The target is the head-tail adaptor protein.

Target sequence: MISANMLRHTVTVKRLVKTQGMVQKTQAVMSGVPCTILPMSRENSVAYNISAYKAFDMYTNTDQIKVNDTVTDQSGRNYAVKALNPYENFDNVTHSHYVLELAA

Starting antibody Fv, numbered sequentially along each chain: VH: EVHLVESGGGLVQPGRSLRLSCAASGFTFSSYGMHWVRQAPGKGLEWVSDIGSRGSYIGYADSVKGRFTVSRDNAKNSLYLQMNSLRGEDTAIYYCAKGLFSGGYYVSGDFGVWGQGTTVTVSS VL: DIQMTQSPILLSASVGDRVTITCRASQSVYEYLNWYQQRTNGSPRLLIYAAEFLQSGVPSRFSGSGSGTDFTLTINSLQPDDEADYYCQQSRNRESVTFGAGTRLEIK

Predicted complex (target, then binder):
């Protein structure tokens, strides 16, 4: 588990959801999500086809965030969720790791 | 109490190799990224290398890439730096540092607790 | 590479003073900026991480502020033990983590 005092970011998670038939809209599905967002190395960012300065790792205790969700931090920076990291777990799942791409 | 002790420094000739060790205690070593940072005599600090808690993520400064290899042995609570093809500009005090962030596969460049350092002198 | 420029290079102050050390990055480092203290013959010690967060065990007279390119370390009510070199450090660029050249704080 990531301890609460290391979760220095707070994000809102938005998702494209269906409302009627083929009509879709983006709406907040989580608010006030504690996490930590860290810059990613160039070597790792290449594996996800993201430029080094746009790639970030997000660590959090929720597993409810999905690929293609939009994450907005407390400073108003927007990120697209690009991947879940498949190497995150021990014998016990203690946290979730997401790959983010900074939006313009 | 977190305690990091570097060893393996010494006087070596250019082109030779040296292996530094860092013995860790007082924390769950396998849960933290570890780092090497050096300081040339009378100079500031220079980042050298990172290694993730599982040893899968590894990073190097351009000045040492291809010559230095970082590794860790989580069973022995030990961090290592193999330094090959040493040059005069590698002369420095070498510190190991414990990452600030615990858990996860990746490390940040945040150097939470530092050892006392071990001195490497590369001279003809 | 992101260059970190500290000022002043040398600062002389008295016990009880409020002192300010600045750090400027050549490009935005967001909040990914740390401050370290190094006393004579000592190892570096983390004071502030993520621009503003006080590391555990660091006295509350130390504080950090800033984001983007301009950052400040403030010491309120300077103490004799604060005589040291101070370094800022960015980790926004993981391929080239860089430190400022340092600020020497002398106590009169």
């Amino acid at each position: 588990m990531i301890s609460a005092n290391m979760l220095r970011h707070t994000v809102t998670v938005k998702r494209l959801v269906k409302t009627q038939g083929m009509v879709q809209k983006t709406q907040a599905v989580m608010s006030g999500v504690p996490c930590t967002i860290l810059p990613m190395s160039r070597e790792n960012s290449v594996a996800y086809n993201i430029s080094a300065y746009k790639a970030f790792d997000m660590y959090t205790n929720t597993d409810q965030i999905k690929v293609n969700d939009t994450v907005t931090d407390q400073s108003g920076r927007n990120y697209a969720v690009k991947a879940l990291n498949p190497y995150e777990n021990f014998d016990n799942v203690t946290h979730s790791h997401y790959v983010l791409e900074l939006a313009a | 109490e977190v305690h990091l002790v570097e060893s393996g420094g010494g006087l070596v000739q250019p082109g030779r190799s040296l292996r530094l060790s860092c013995a860790a205690s007082g924390f769950t070593f396998s849960s933290y990224g570890m780092h090497w940072v050096r300081q040339a005599p009378g100079k500031g600090l220079e980042w050298v290398s990172d290694i993730g808690s599982r040893g899968s993520y590894i990073g190097y400064a351009d000045s040492v890439k291809g010559r230095f290899t970082v590794s860790r042995d989580n069973a022995k609570n030990s961090l290592y730096l193999q330094m090959n093809s040493l040059r005069g500009e590698d002369t420095a005090i070498y510190y190991c540092a414990k990452g600030l962030f615990s858990g996860g596969y990746y490390v940040s460049g945040d150097f939470g607790v530092w050892g006392q350092g071990t001195t490497v002198t590369v001279s003809s | 590479d992101i260059q970190m420029t500290q000022s002043p290079i040398l600062l002389s102050a008295s016990v009880g003073d409020r002192v300010t050390i600045t750090c400027r990055a050549s490009q935005s480092v967001y909040e990914y900026l740390n401050w370290y203290q190094q006393r004579t013959n000592g190892s570096p010690r983390l004071l502030i991480y993520a621009a503003e967060f006080l590391q555990s065990g660091v006295p509350s007279r130390f504080s950090g502020s800033g984001s983007g390119t301009d950052f400040t370390l403030t010491i309120n009510s300077l103490q004799p033990d604060d005589e040291a070199d101070y370094y800022c450090q960015q980790s926004r660029n993981r391929e080239s983590v860089t430190f400022g050249a340092g600020t020497r704080l002398e106590i009169k």

All structures and binding effects described here came from computation rather than measurement.

Trial 1 introduced VL p.Tyr32Asn and p.Arg92Tyr into the starting design, the initial template. Predicted affinity decreased sharply. VL Tyr32 had hydrogen-bonded to the backbone of target Ile37 and packed against Ile37, Pro39 and Phe56, while VL Arg92 had bonded to the backbone of target Tyr53. The variant could not be placed reliably, so its contacts were unknown, but asparagine probably lacked the reach and surface of the tyrosine it replaced.

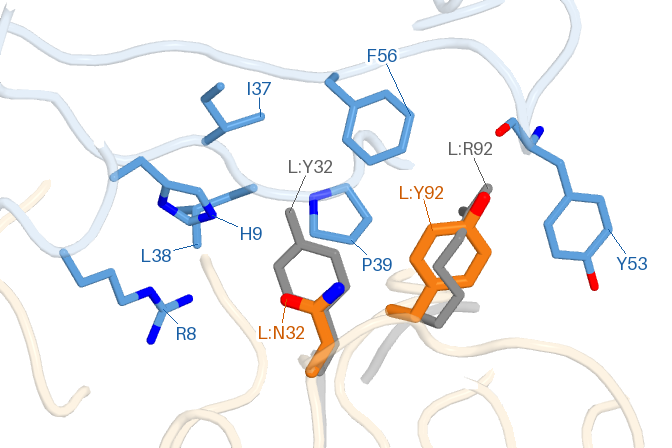
VL p.Tyr32Asn and p.Arg92Tyr are overlaid on the template's pose near target Ile37, Pro39, Tyr53 and Phe56, with old side chains gray, new ones orange and target residues blue. Each close-up shows one of several predicted models, with close polar atoms joined by dashes; some don't hold up in repeat predictions, and the text doesn't count them.

Trial 2 combined VH p.Arg54Gly, p.Gly103Pro and p.Asp110Pro, and was far inferior by the score. VH Arg54 had rested on target Phe90, whereas Gly103 and Asp110 had only grazed target His95 and Arg8, respectively. No dependable pose emerged. Two prolines may have distorted CDR-H3, and glycine left no side chain to cover the target's aromatic ring.

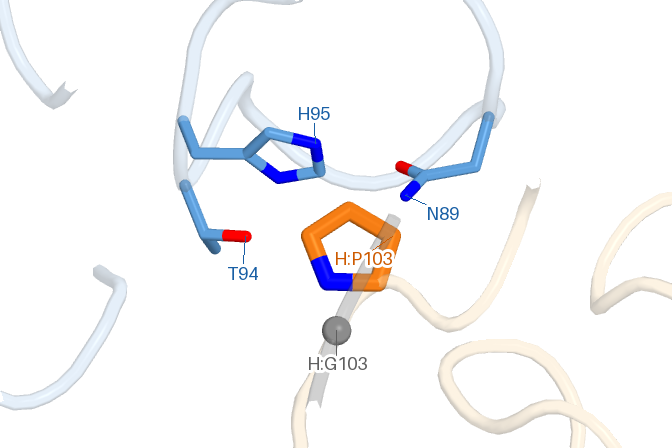
VH p.Gly103Pro is shown beside target Asn89, Thr94 and His95.

In trial 3, VH p.Arg54Lys accompanied VL p.Tyr32Asn and p.Arg92Tyr. Predicted affinity again fell steeply. Lysine kept a positive charge at the position facing target Phe90, but the binding geometry remained uncertain. The VL pair had already produced this result alone, so little could be learned about the lysine.

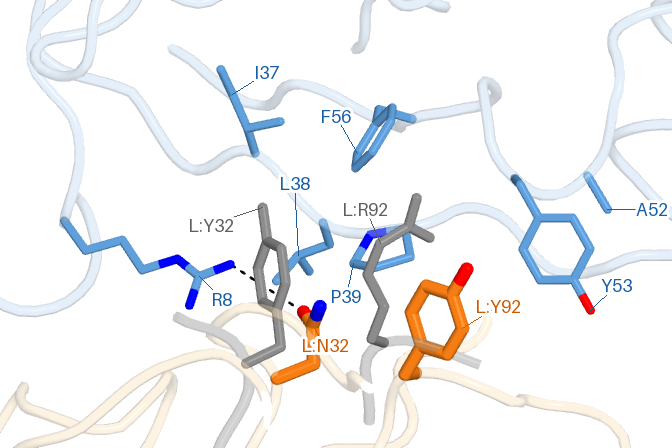
VL p.Tyr32Asn and p.Arg92Tyr appear with target Ile37, Pro39, Tyr53 and Phe56.

Trial 4 tested VH p.Leu100His and p.Tyr105Val with VL p.Arg92Phe, a combination inferior by the score. VH Leu100 had brushed target Met6, and VH Tyr105 target Tyr59. Phenylalanine has no side-chain donor to replace the bond from VL Arg92 to the target Tyr53 backbone. That was one plausible cost, though no trustworthy pose was available to check it.

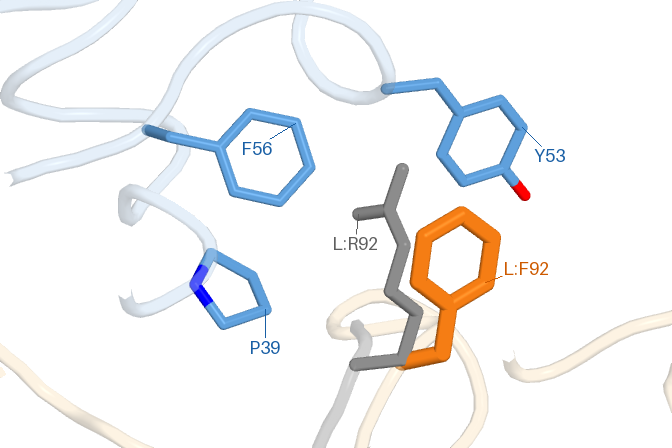
VL p.Arg92Phe is drawn with target Pro39, Tyr53 and Phe56.

Trial 5 made VH p.Leu100Ile and p.Tyr105His together with VL p.Tyr30Trp. Predicted affinity increased. VH Ile100 packed on target Met6, which leucine had hardly reached, and VH His105 lay lightly against target His97. VL Trp30 kept the tyrosine's partners, target Phe56, Arg77 and Leu102, while offering them a broader ring. Better nonpolar packing may have outweighed the loss of contact between VH Tyr57 and target Ser41. This variant became the template.

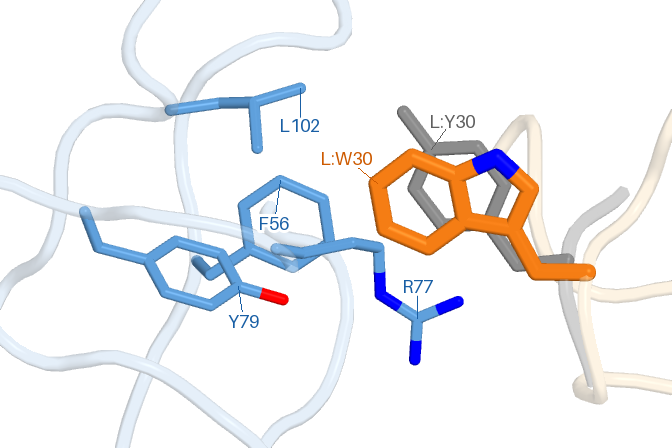
VL p.Tyr30Trp is shown among target Phe56, Arg77, Tyr79 and Leu102.

Trial 6 brought in VH p.Ser53Asp and VL p.Phe53Asp, and predicted affinity dropped a long way. VH Ser53 had skimmed target Phe90, and VL Phe53 had lain against target Arg8. Aspartate might seem a natural partner for arginine, but the complex could not be modelled with confidence. Arg8 may have been better served by a broad nonpolar surface, or the new charge near Phe90 may have been costly.

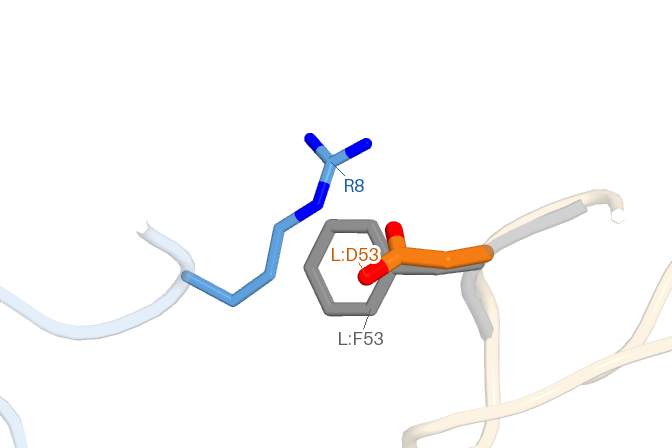
VL p.Phe53Asp is superimposed on the template's pose beside target Arg8.

Trial 7 joined the reversion VH p.His105Tyr to VL p.Glu31Gln and p.Glu95Thr. The result was markedly inferior by the score, with no reliable pose. VL Glu31 had formed a salt bridge with target Arg77 and a hydrogen bond with His9; VL Glu95 had packed on target Ser41 and Arg42 and bonded to the latter's backbone. Since the starting design had accommodated VH Tyr105, removing the two carboxylates seemed the likelier cause.

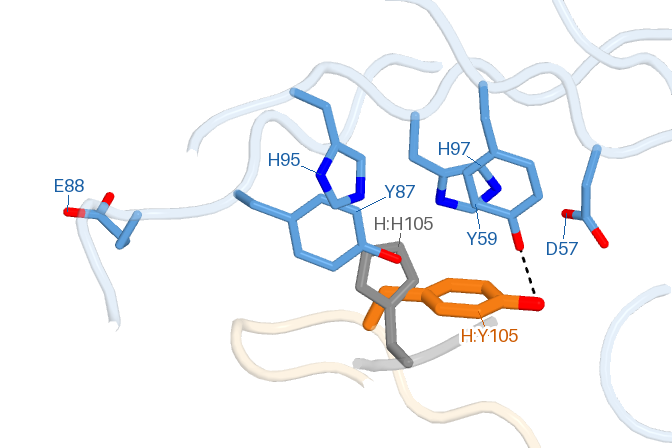
VH p.His105Tyr is pictured with target Tyr59, His95 and His97.

Trial 8 applied VH p.Ser53Thr with VL p.Tyr32Asn and p.Arg92Tyr. A large decrease in predicted affinity followed. The threonine was a small change at a marginal contact with target Phe90. The VL pair once more replaced both residues bonded to the backbones of target Ile37 and Tyr53, and the pose was unresolved even on the improved template.

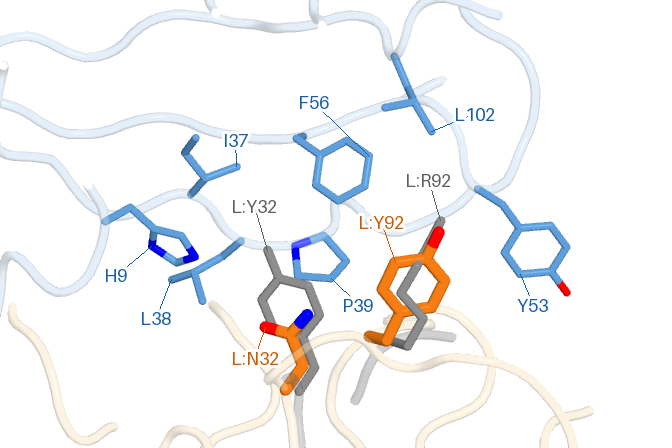
VL p.Tyr32Asn and p.Arg92Tyr are laid over the template's pose near target Ile37, Pro39, Tyr53 and Phe56.

Trial 9 comprised VH p.Thr28Ile with VL p.Tyr32Phe and p.Asn93Glu. Predicted affinity decreased. VL Phe32 still packed on target Pro39 but lost its contacts with Ile37 and Phe56, including the backbone hydrogen bond, suggesting that the tyrosine hydroxyl had helped seat the ring. VL Glu93 stayed against target Tyr53 without asparagine's hydrogen bond, and VH position 28 remained at the fringe of target Asp91.

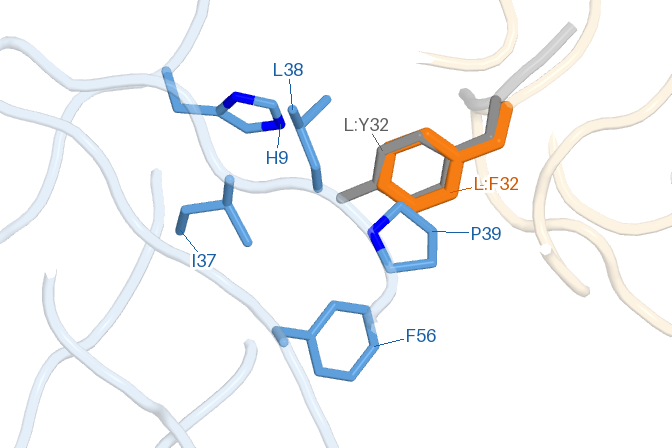
VL p.Tyr32Phe is displayed with target Ile37, Pro39 and Phe56.

With VH p.Ser108Ala and VL p.Tyr32Gly, trial 10 proved far inferior by the score. VH Ser108 had only a slight contact with target Leu38, whereas glycine removed the whole side chain that had spanned target Ile37, Pro39 and Phe56. The variant's placement was uncertain, but losing that ring was the more probable explanation.

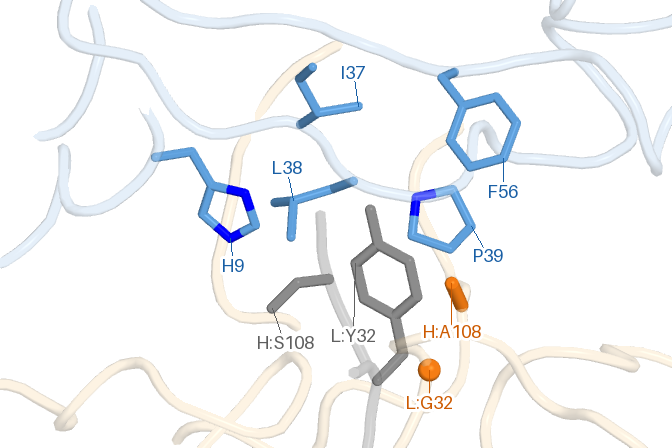
VL p.Tyr32Gly and VH p.Ser108Ala are shown near target Ile37, Leu38, Pro39 and Phe56.

Trial 11 paired VH p.Ile58Arg with p.Gly104Ser and left predicted affinity essentially unchanged. VH Arg58, like the isoleucine, merely grazed target Glu43 and formed no salt bridge. VH position 104 exchanged a faint contact with target Phe90 for one with Glu88. Both sites appeared peripheral, and the template was kept.

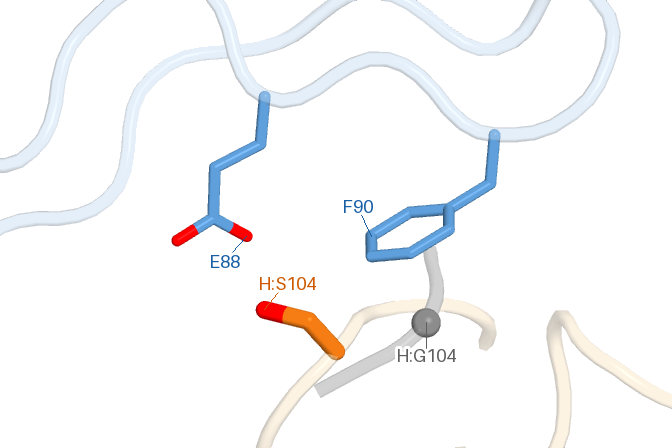
VH p.Gly104Ser is drawn beside target Glu88 and Phe90.

Trial 12 carried VH p.Arg54Lys, p.Ile100Phe and p.Gly104Asp, and was level with the template by the score. VH Lys54 made no lasting contact where arginine had covered target Phe90. VH Phe100 preserved the packing on target Met6, and VH Asp104 just reached target Asn89. Either the arginine contact mattered little or the other edits offset its loss. None was carried forward.

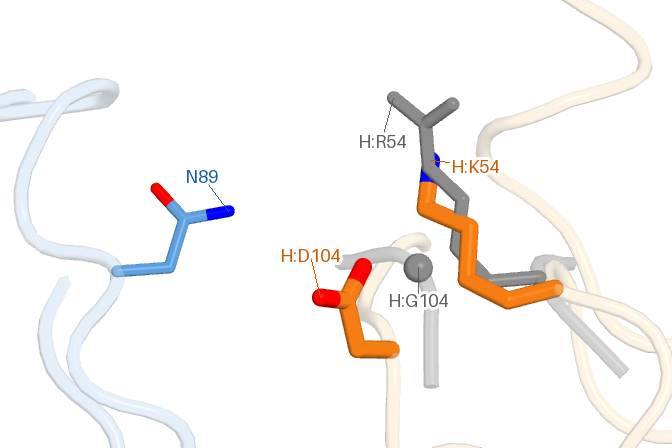
VH p.Gly104Asp and p.Arg54Lys are shown with target Asn89, the old binder overlaid on the new pose.

Trial 13 introduced VH p.Phe101Tyr and p.Gly104Ala. Predicted affinity held steady. VH Tyr101 retained packing on target Met6 and Thr36, extended it to Arg8 and Leu38, and hydrogen-bonded to Arg8. VH Ala104 settled against target Phe90. These added contacts did not explain the flat outcome, and the template stayed as it was.

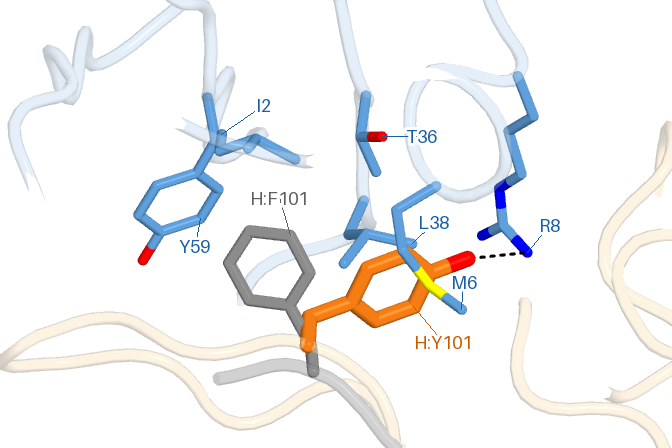
VH p.Phe101Tyr appears among target Met6, Arg8, Thr36 and Leu38.

Trial 14 combined VH p.Ser31Ile and p.Phe101Trp with VL p.Arg92Tyr, and predicted affinity declined. VH Trp101 added target Leu38 to its partners, while VH Ile31 lost serine's light touch on target Phe90. VL Tyr92 packed on target Tyr53 but gave up arginine's backbone bond there and its packing on Phe56. That exchange may have been the cost, even though VL Arg94 gained a bond to the target Pro39 backbone.

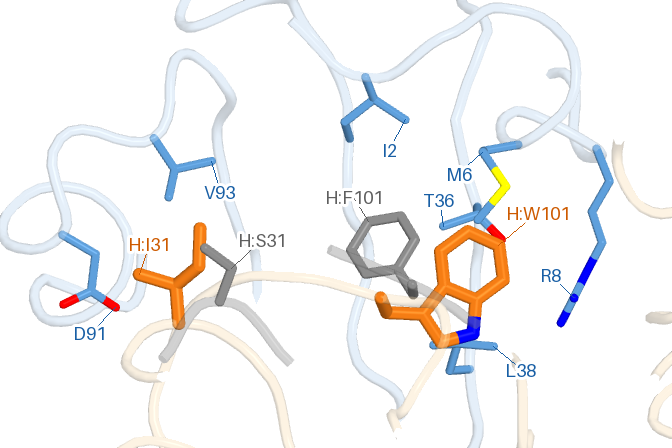
VH p.Phe101Trp and p.Ser31Ile are pictured with target Met6, Thr36, Leu38 and Asp91.

In trial 15, VH p.Tyr106His and VL p.Phe53Leu made no appreciable difference to predicted affinity. VH His106 kept target Leu38 and Tyr59 as partners but lost Asp57, and VL Leu53 scarcely reached target Arg8. Neither original ring therefore seemed indispensable, although the edits were not adopted.

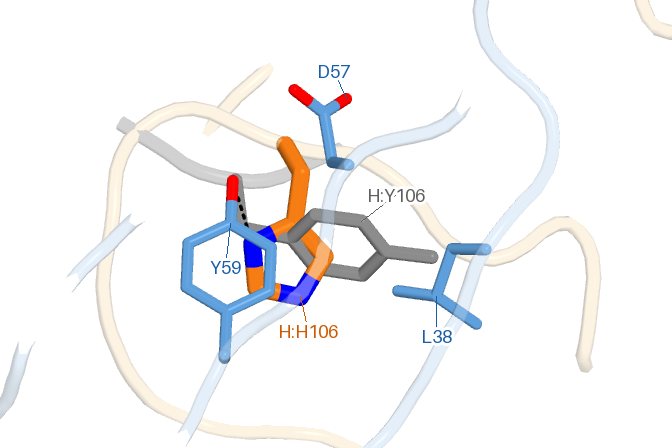
VH p.Tyr106His is shown against target Leu38, Asp57 and Tyr59.

Trial 16 tested VH p.Ser31Ala and p.Ser108Gly with VL p.Ser91Arg. It was heavily inferior by the score and yielded no credible pose. The serines had made only glancing contacts: VH Ser31 with target Phe90 and Asp91, VH Ser108 with Leu38, and VL Ser91 with Pro39. Those contacts could not account for the drop; the bulky arginine may have crowded the site, or glycine may have loosened CDR-H3.

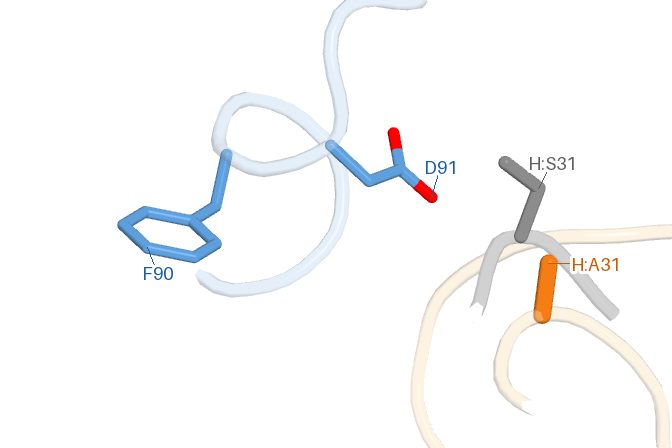
VH p.Ser31Ala is drawn next to target Phe90 and Asp91.

Trial 17 made VH p.Tyr106Ile and VL p.Asn93Gln. Predicted affinity rose. VH Ile106 packed only on target Tyr59, relinquishing Leu38 and Asp57, and VL Gln93 remained on target Tyr53 without the former hydrogen bond. The contacts did not explain the gain, and neither edit was tested alone. Both entered the template.

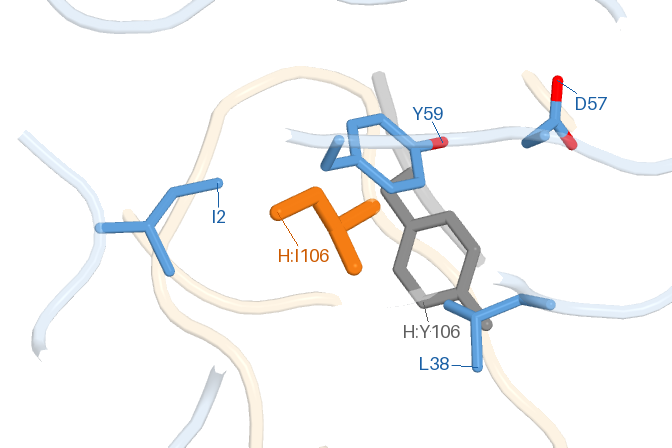
VH p.Tyr106Ile is displayed with target Leu38, Asp57 and Tyr59.

Trial 18 added VH p.Ser108Asp with VL p.Phe53Trp and p.Ser91Thr, and was superior by the score. VL Trp53 kept the packing on target Arg8 and extended it to Asn5, plausibly through its larger ring. VH Asp108 still rested on target Leu38, and VL Thr91 still skimmed Pro39. Elsewhere, VH Thr28 gained packing and a hydrogen bond with target Asp91, and VH Tyr57 bonded to target Tyr48, so the benefit may have been partly indirect. All three edits were retained.

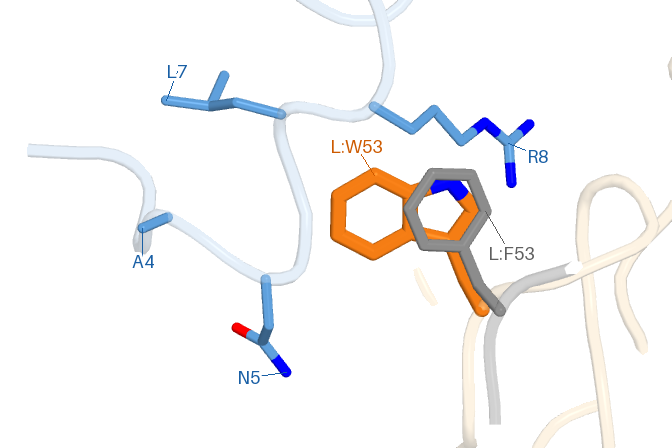
VL p.Phe53Trp is shown alongside target Asn5 and Arg8.

That variant was the best overall, with a confidently modelled interface and a predicted affinity far above that of the starting design. It carried VH p.Leu100Ile, p.Tyr105His, p.Tyr106Ile and p.Ser108Asp, and VL p.Tyr30Trp, p.Phe53Trp, p.Ser91Thr and p.Asn93Gln.

Final design: VH: EVHLVESGGGLVQPGRSLRLSCAASGFTFSSYGMHWVRQAPGKGLEWVSDIGSRGSYIGYADSVKGRFTVSRDNAKNSLYLQMNSLRGEDTAIYYCAKGIFSGGHIVDGDFGVWGQGTTVTVSS VL: DIQMTQSPILLSASVGDRVTITCRASQSVWEYLNWYQQRTNGSPRLLIYAAEWLQSGVPSRFSGSGSGTDFTLTINSLQPDDEADYYCQQTRQRESVTFGAGTRLEIK

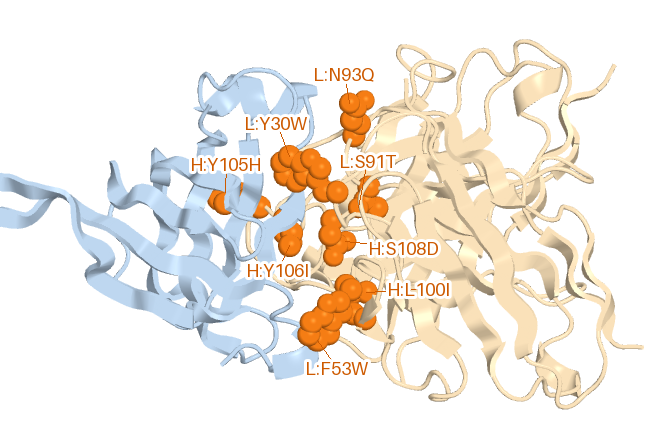
The whole final complex shows the target in pale blue and the binder in pale orange, with side chains that differ from the start as orange spheres.

Although no edit was tested singly, the predictions most consistently favored keeping VL Tyr32, with its ring on target Ile37 and Pro39 and its bond to the Ile37 backbone, and VL Arg92, bonded to the target Tyr53 backbone. Every variant that replaced either was inferior by the score. They also favored glutamate at VL 31, facing target His9 and Arg77, and at VL 95, facing target Arg42.

Around these polar contacts, the preferred designs supplied broad nonpolar surfaces: tryptophan at VL 30 for target Phe56, Arg77 and Leu102, tryptophan at VL 53 for target Asn5 and Arg8, and isoleucine at VH 100 with an aromatic ring at VH 101 for target Met6. In the final model, target Arg8 also formed a salt bridge with VH Asp110, while isoleucine at VH 106 sufficed for target Tyr59. VH 58 and 104 appeared tolerant of change.

The predictions disfavored combinations that put prolines in CDR-H3, aspartate at position 53 of both chains, or arginine at VL 91, and most strongly argued against a small side chain at VL 32.